Client: The target is an MmcQ/YjbR family DNA-binding protein from Prevotellaceae: MNIEELRAYCLSLETVEEKFPFAKIKGGESVLVFYVCNHIFAMVDLDDSDIVNIKCQPERIVDLREHCEWAGKASHMNNKYWLGMRLSGVPDDTAKELISNSYSIVKEKYRKKKR

The starting design is a 94-residue minibinder: NEDEDAPFAISFFLVIPPSREFSQDEEEDFGKDLRKAKDKEVERIAKRLGKKIEYHFLMDFEPDSVSFWVSTLQRRALRKIREIIEREVKELDQ

The predicted pose of the binder on its target:
Amino acid sequence: MNIEELRAYCLSLETVEEKFPFAKIKGGESVLVFYVCNHIFAMVDLDDSDIVNIKCQPERIVDLREHCEWAGKASHMNNKYWLGMRLSGVPDDTAKELISNSYSIVKEKYRKKKR
Amino acid sequence: NEDEDAPFAISFFLVIPPSREFSQDEEEDFGKDLRKAKDKEVERIAKRLGKKIEYHFLMDFEPDSVSFWVSTLQRRALRKIREIIEREVKELDQ
């Protein structure tokens, strides 16, 4: 999966917002973040763009890191709950499922604030 | 010199384990209280330095922790925001 495919898939999910939250700070212009219910579910630094941070179940993260060479650390996130997914190594269908899983975790936690 | 800006963004990342899990209402109230406290302090620094202070702030709650990623060019603001975060998390835990 490449960055354009990542962006397209994230935006295909319901009510996703795409932002560059560090755009006004020199050195932060390249950080792209996807939100659902006003909370982050995916993040990538476009200047270091092979790793995407996604939320995942803690036990699943342990298993993925143990068995998958593309599954690693999520920089600037709590690594118990966030997985770094290497786009160049992850199978496309697995990447989409992990992005959707992250979206669902975040959406389910914060859905109660919506009608 | 904390009054001078760094040449590139400086940041910290914190994961703070509270003593218990917080409700969504507690998360909301914490977010409002934290925003109020940090905005007040950043305004104080801006007046001191005679300039606007740009910073970015990401917060995430998990069942056993709250995490923060803060980034800015302004050294004093970075330190003060960290102090405010640590204080507010401690107060939420009480």

How does it sit on the target?

Consultant: Every structure and outcome here is computed rather than measured. The binder presents three strands, with its Leu58 against target Phe22 and Ile40, and its Trp69 against target Phe22, Val31, Met43 and His76. An acidic binder stretch, including Asp60, Glu62 and Asp64, meets target Lys55, Lys80, Tyr81 and Trp82. Binder loops touch target Lys24 and Lys26, and the binder's first helix reaches target Lys109.

Client: What is the expected binding outcome of phenylalanine 13 to leucine with phenylalanine 61 to tyrosine?

Consultant: Probably diminished binding, so the start remains the parent, the best design so far. Leu13 keeps target Met77 but loses His76, and position 61's backbone hydrogen bond moves from target Lys109 to Tyr110. The pose shifts, and binder Asp60 stops packing against target Trp82. Neither substitution can be blamed alone.

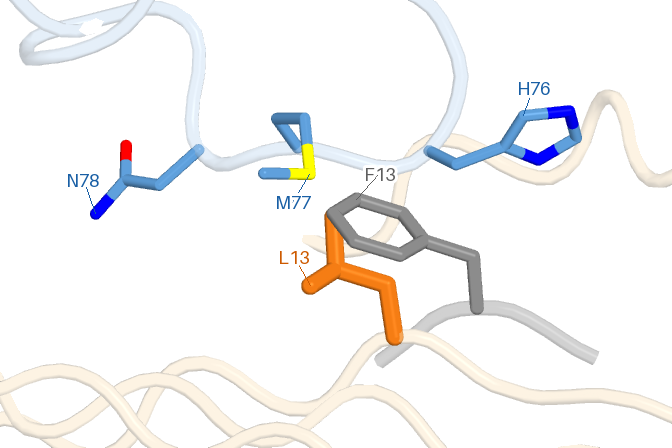
Phenylalanine 13 to leucine, with the old side chain gray, the new one orange, and target His76, Met77 and Asn78 blue. Throughout, dashed lines are the polar contacts of just the one model drawn; the discussion ignores those that don't recur across predictions.

Client: Is the phenylalanine 8 to glutamate mutant a stronger or weaker binder than the parent?

Consultant: Much weaker, by prediction. Phe8, in a loop, rests against target Lys26, and the mutant cannot be placed reliably. Glutamate could in principle pair with lysine, but this parent seems to depend on the ring's packing.

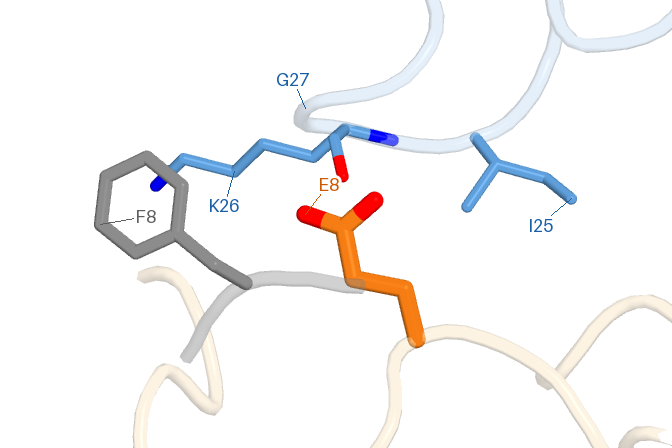
Phenylalanine 8 to glutamate, overlaid on the parent's pose beside target Ile25, Lys26 and Gly27.

Client: What does glutamate 54 to glutamine, with threonine 72 to phenylalanine, do to affinity?

Consultant: It sharply reduces predicted affinity. In the parent, loop residue Glu54 lies against target Lys24, and Thr72 on the third strand grazes target Ile25. No dependable pose emerges. Lost charge near the lysine or added bulk on the strand could be responsible.

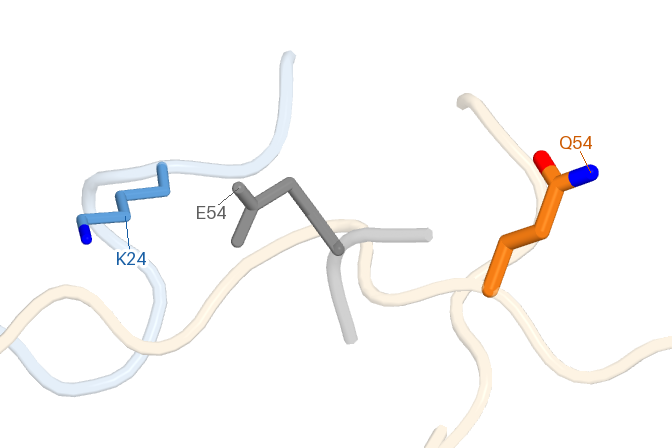
Glutamate 54 to glutamine, overlaid on the parent's pose beside target Lys24.

Client: Does the leucine 73 to phenylalanine mutant bind more tightly than the parent?

Consultant: No, modelled binding is weaker. This loop position keeps target Lys26 and adds Ile25, but binder Asp60 loses its packing against target Trp82. The larger ring may gain locally while disturbing the fit elsewhere.

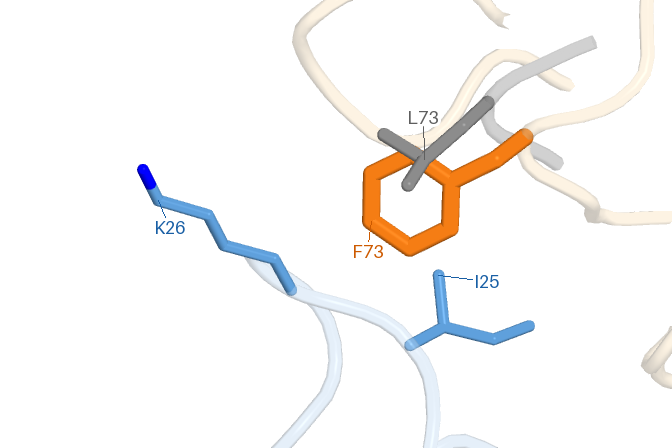
Leucine 73 to phenylalanine, with target Ile25 and Lys26.

Client: What should I expect from phenylalanine 8 to tryptophan with phenylalanine 61 to leucine?

Consultant: Probably greatly diminished binding. The parent's Phe8 touches target Lys26, and its Phe61, on the second strand, hydrogen-bonds through the backbone to target Lys109. Both replacements stay hydrophobic, so shape may matter, but the mutant has no trustworthy pose to show how.

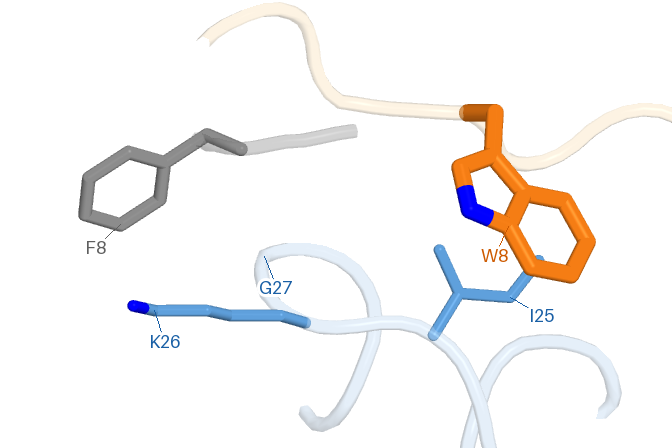
Phenylalanine 8 to tryptophan, overlaid on the parent's pose beside target Ile25, Lys26 and Gly27.

Client: Does histidine 56 to asparagine make a stronger or weaker binder?

Consultant: Stronger, in the prediction, and it becomes the parent. On the second strand, His56 touches target Pro21 and Phe22 and hydrogen-bonds to Pro21's backbone. Asn56 bonds to Phe22's backbone instead and contacts target Phe22 and Ile25. The smaller polar side chain may fit this target loop more comfortably.

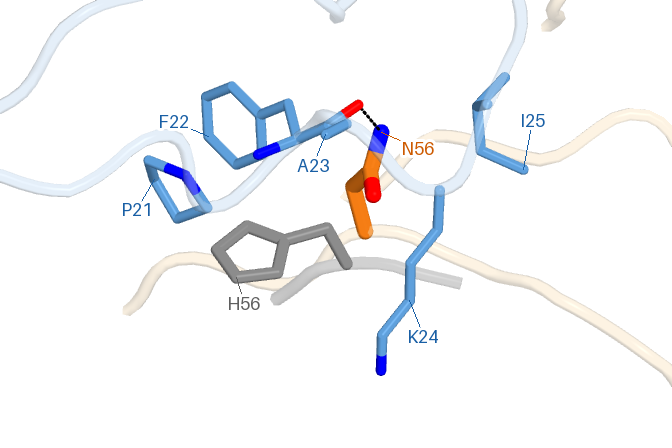
Histidine 56 to asparagine, with target Pro21 through Ile25.

Client: How does glutamate 62 to lysine, with tryptophan 69 to aspartate, affect affinity?

Consultant: Computed affinity drops steeply. The parent's Glu62 forms a salt bridge with target Lys55, touches Tyr81 and hydrogen-bonds to Trp82, while its Trp69 covers target Phe22, Met43 and His76. The mutant's placement is uncertain. Lysine facing lysine could repel, and aspartate probably suits a largely hydrophobic patch poorly.

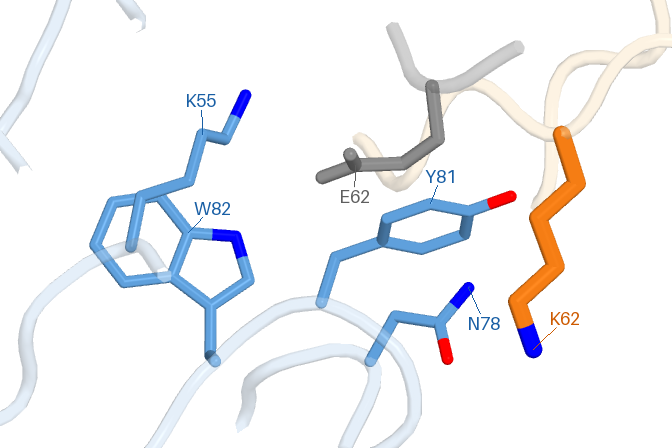
Glutamate 62 to lysine, overlaid on the parent's pose beside target Lys55, Tyr81 and Trp82.

Client: Does glutamate 62 to asparagine alone tighten binding?

Consultant: No, predicted binding is far weaker, and no convincing pose appears. Asparagine is shorter and neutral, so it cannot form this second-strand position's salt bridge with target Lys55. This parent apparently relies on the glutamate's contacts.

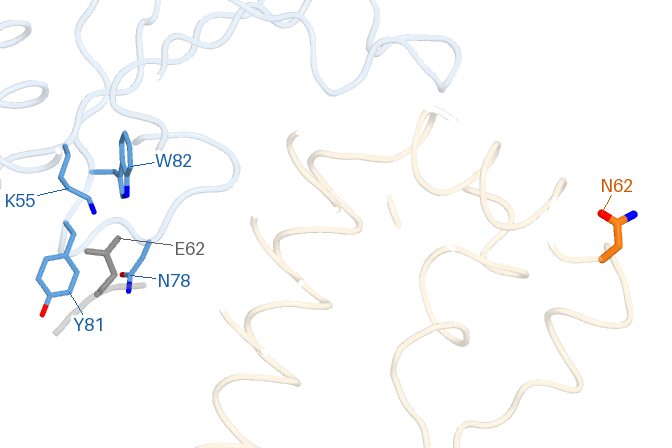
Glutamate 62 to asparagine, overlaid on the parent's pose beside target Lys55, Tyr81 and Trp82.

Client: What is the expected outcome of glutamine 24 to proline with serine 71 to methionine?

Consultant: Probably greatly improved binding, and both carry forward. Gln24, in the first helix, only skims target Lys109, Tyr110 and Lys113, whereas Pro24 settles against Tyr110. Ser71, on the third strand, brushes target Ile25, whereas Met71 reaches Phe22, Ile25 and Gly28. Binder Phe8 and Ala9 gain contacts along target Lys26 and Gly27, though binder Asn56 loses its hydrogen bond to Phe22 and contact with Ile25. Replacing glancing polar contacts with nonpolar packing plausibly helps, but the credit cannot be divided.

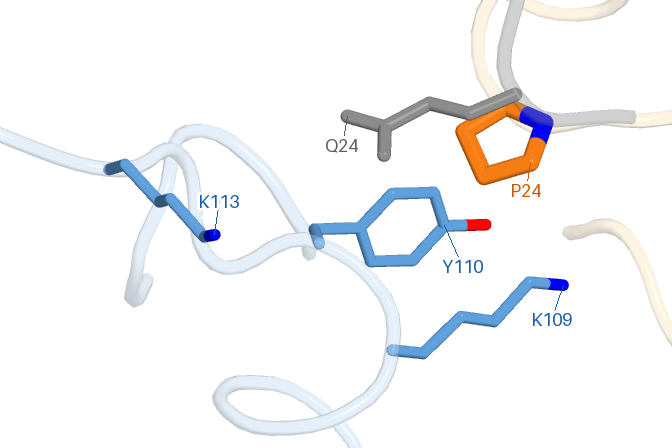
Glutamine 24 to proline, with target Lys109, Tyr110 and Lys113.

Client: Is proline 18 to leucine with aspartate 60 to valine stronger or weaker than that parent?

Consultant: Stronger, as modelled, making it the new parent. Loop position 18 has no lasting target contact either way. On the second strand, Val60 still lies against target Trp82 but gives up aspartate's hydrogen bond to it and salt bridge with target Lys55. Valine favors strands and is easier to bury, which may compensate, though Leu18 could contribute indirectly.

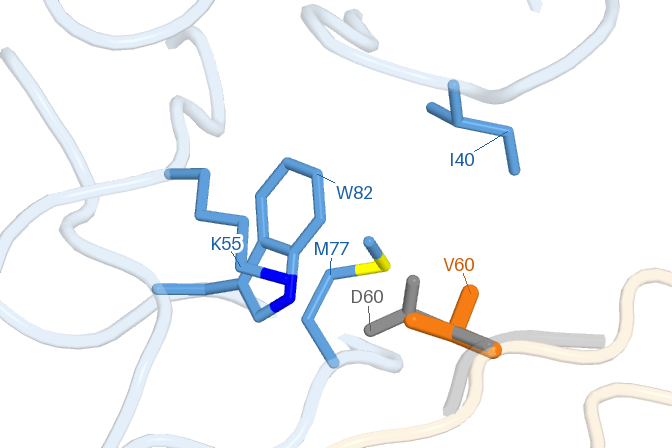
Aspartate 60 to valine, with target Ile40, Lys55, Met77 and Trp82.

Client: What does glutamate 54 to aspartate do to affinity?

Consultant: It leaves predicted affinity about the same, so the parent stays. Asp54 still touches target Lys24, suggesting a shorter acid suffices. Binder Asn56 gains packing against target Pro21, while binder Lys52 comes near the like-charged target Lys24.

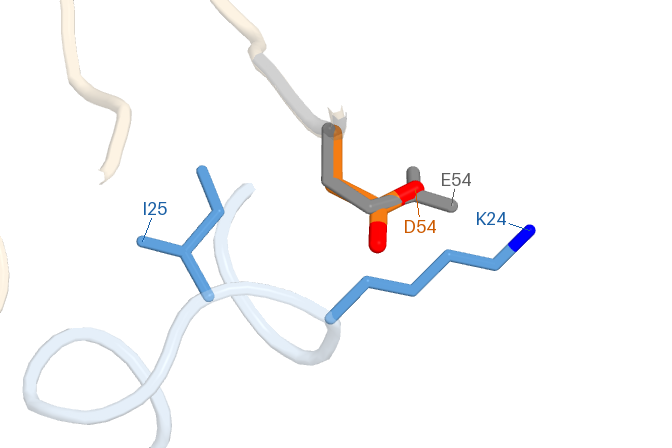
Glutamate 54 to aspartate, with target Lys24 and Ile25.

Client: Does glutamate 62 to aspartate with tryptophan 69 to phenylalanine bind more tightly?

Consultant: No, computed binding is essentially unchanged, and neither is kept. Asp62 retains the salt bridge with target Lys55 and contact with Tyr81, but not the hydrogen bond to Trp82. Phe69 holds target Phe22 and His76 while losing Val31 and Met43. Preserving the acid and an aromatic ring may be enough.

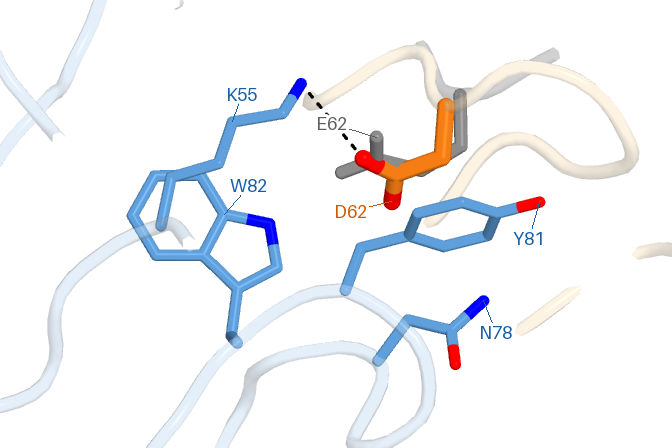
Glutamate 62 to aspartate, with target Lys55, Asn78, Tyr81 and Trp82.

Client: What is expected from proline 63 to aspartate with glutamate 86 to isoleucine?

Consultant: Probably unchanged binding, so the parent stands. Loop residue Pro63 leans on target Tyr81, which Asp63 hardly reaches. Position 86, in the second helix, makes no consistent target contact before or after. The proline's packing looks dispensable here.

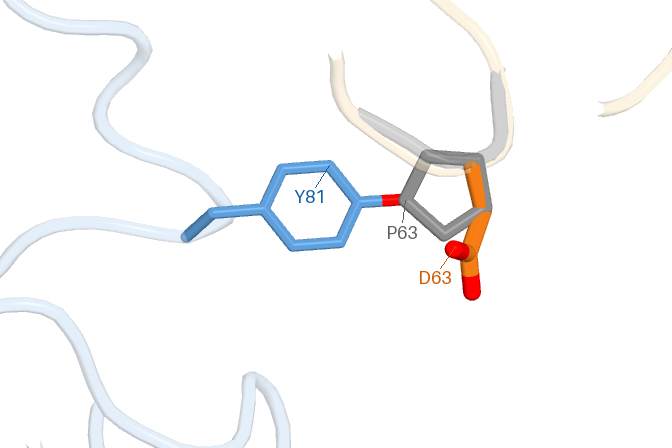
Proline 63 to aspartate, with target Tyr81.

Client: Is asparagine 56 to aspartate with glutamate 62 to aspartate stronger or weaker?

Consultant: Neither; it is predicted to be on par with the parent, which stays. Asp56 keeps target Phe22 and trades a hydrogen bond to target Pro21's backbone for a salt bridge with target Lys24, which binder Glu54 now also pairs with. Asp62 preserves the glutamate's contacts, but binder Phe61 loses its backbone bond to target Lys109. Gains and losses may cancel.

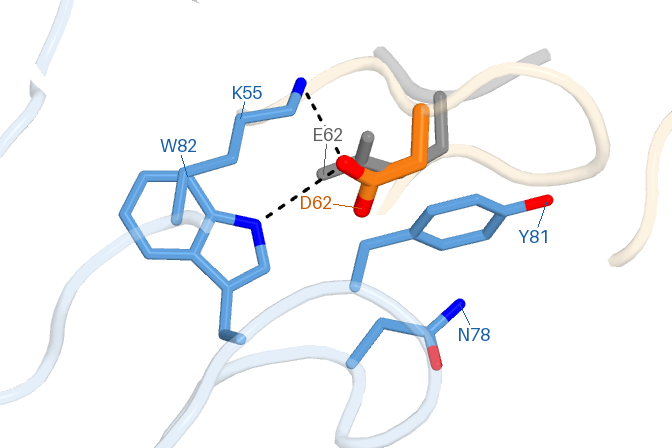
Glutamate 62 to aspartate, among target Lys55, Asn78, Tyr81 and Trp82.

Client: Does phenylalanine 8 to glutamate with glutamate 62 to asparagine tighten binding?

Consultant: No, modelled binding is about the same, and the parent is retained. Glu8 only grazes target Lys26, and Asn62 keeps target Tyr81 without the bonds to Lys55 and Trp82. Binder Phe61 also loses its bond to target Lys109. Each substitution alone is very costly in an earlier parent, so the changes carried forward since may make the interface more forgiving.

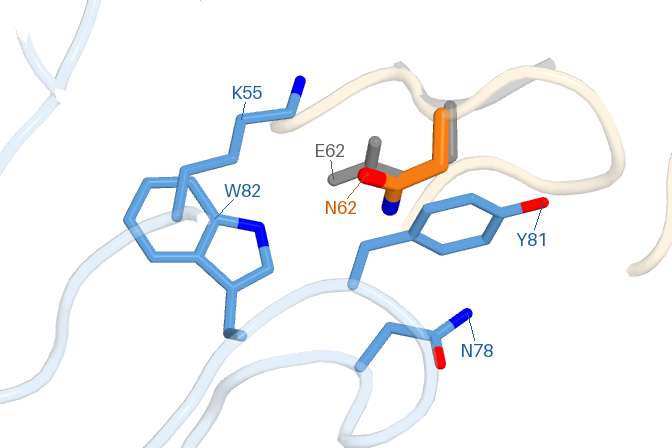
Glutamate 62 to asparagine, with target Lys55, Asn78, Tyr81 and Trp82.

Client: What does glutamate 54 to glycine do to affinity?

Consultant: It greatly reduces expected affinity, leaving no reliable pose. Glycine removes the side chain that meets target Lys24 and may loosen the binder's loop. Since aspartate is tolerated and the glutamine-containing mutant fares badly, negative charge here plausibly matters.

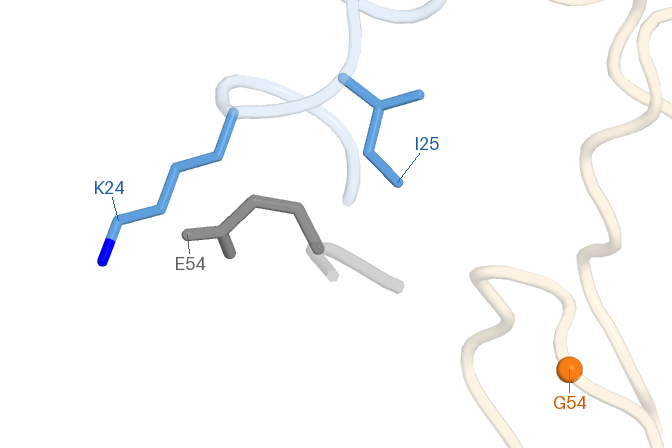
Glutamate 54 to glycine, overlaid on the parent's pose beside target Lys24 and Ile25.

Client: Which design ranks best overall?

Consultant: The one combining proline 18 to leucine, glutamine 24 to proline, histidine 56 to asparagine, aspartate 60 to valine and serine 71 to methionine. Its interface is confidently predicted and ranks far above the start's. Its sequence is: NEDEDAPFAISFFLVIPLSREFSPDEEEDFGKDLRKAKDKEVERIAKRLGKKIEYNFLMVFEPDSVSFWVMTLQRRALRKIREIIEREVKELDQ

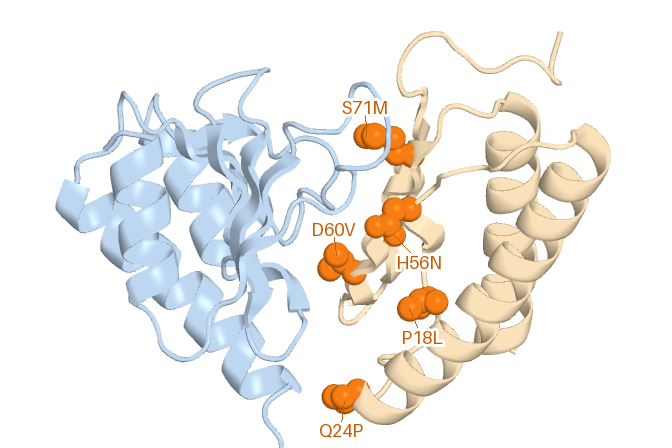
The whole final complex, with the target pale blue, the binder pale orange, and side chains differing from the start as orange spheres.

Client: What does this target want from a binder?

Consultant: The predictions favor a hydrophobic strand face around target Phe22, built from binder Leu58, Met71 and an aromatic residue at 69, with a small polar residue at 56. They also favor binder Pro24 against target Tyr110 and Val60 against target Trp82, although these, like Met71, are supported only by paired substitutions.

Around that face, the favored design sets acids beside target lysines: binder position 54 by Lys24, Glu62 by Lys55, Asp64 by Lys80 and Glu27 by Lys109, the last two never varied. Binder Phe8 and the Ala9 backbone hold target Lys26.

In the binder, the predictions argue against glycine at 54, phenylalanine at 73, and lysine at 62 combined with aspartate at 69. Phe8 and an acid at 62 are safest kept, since tolerance for losing them appears to depend on the rest of the interface.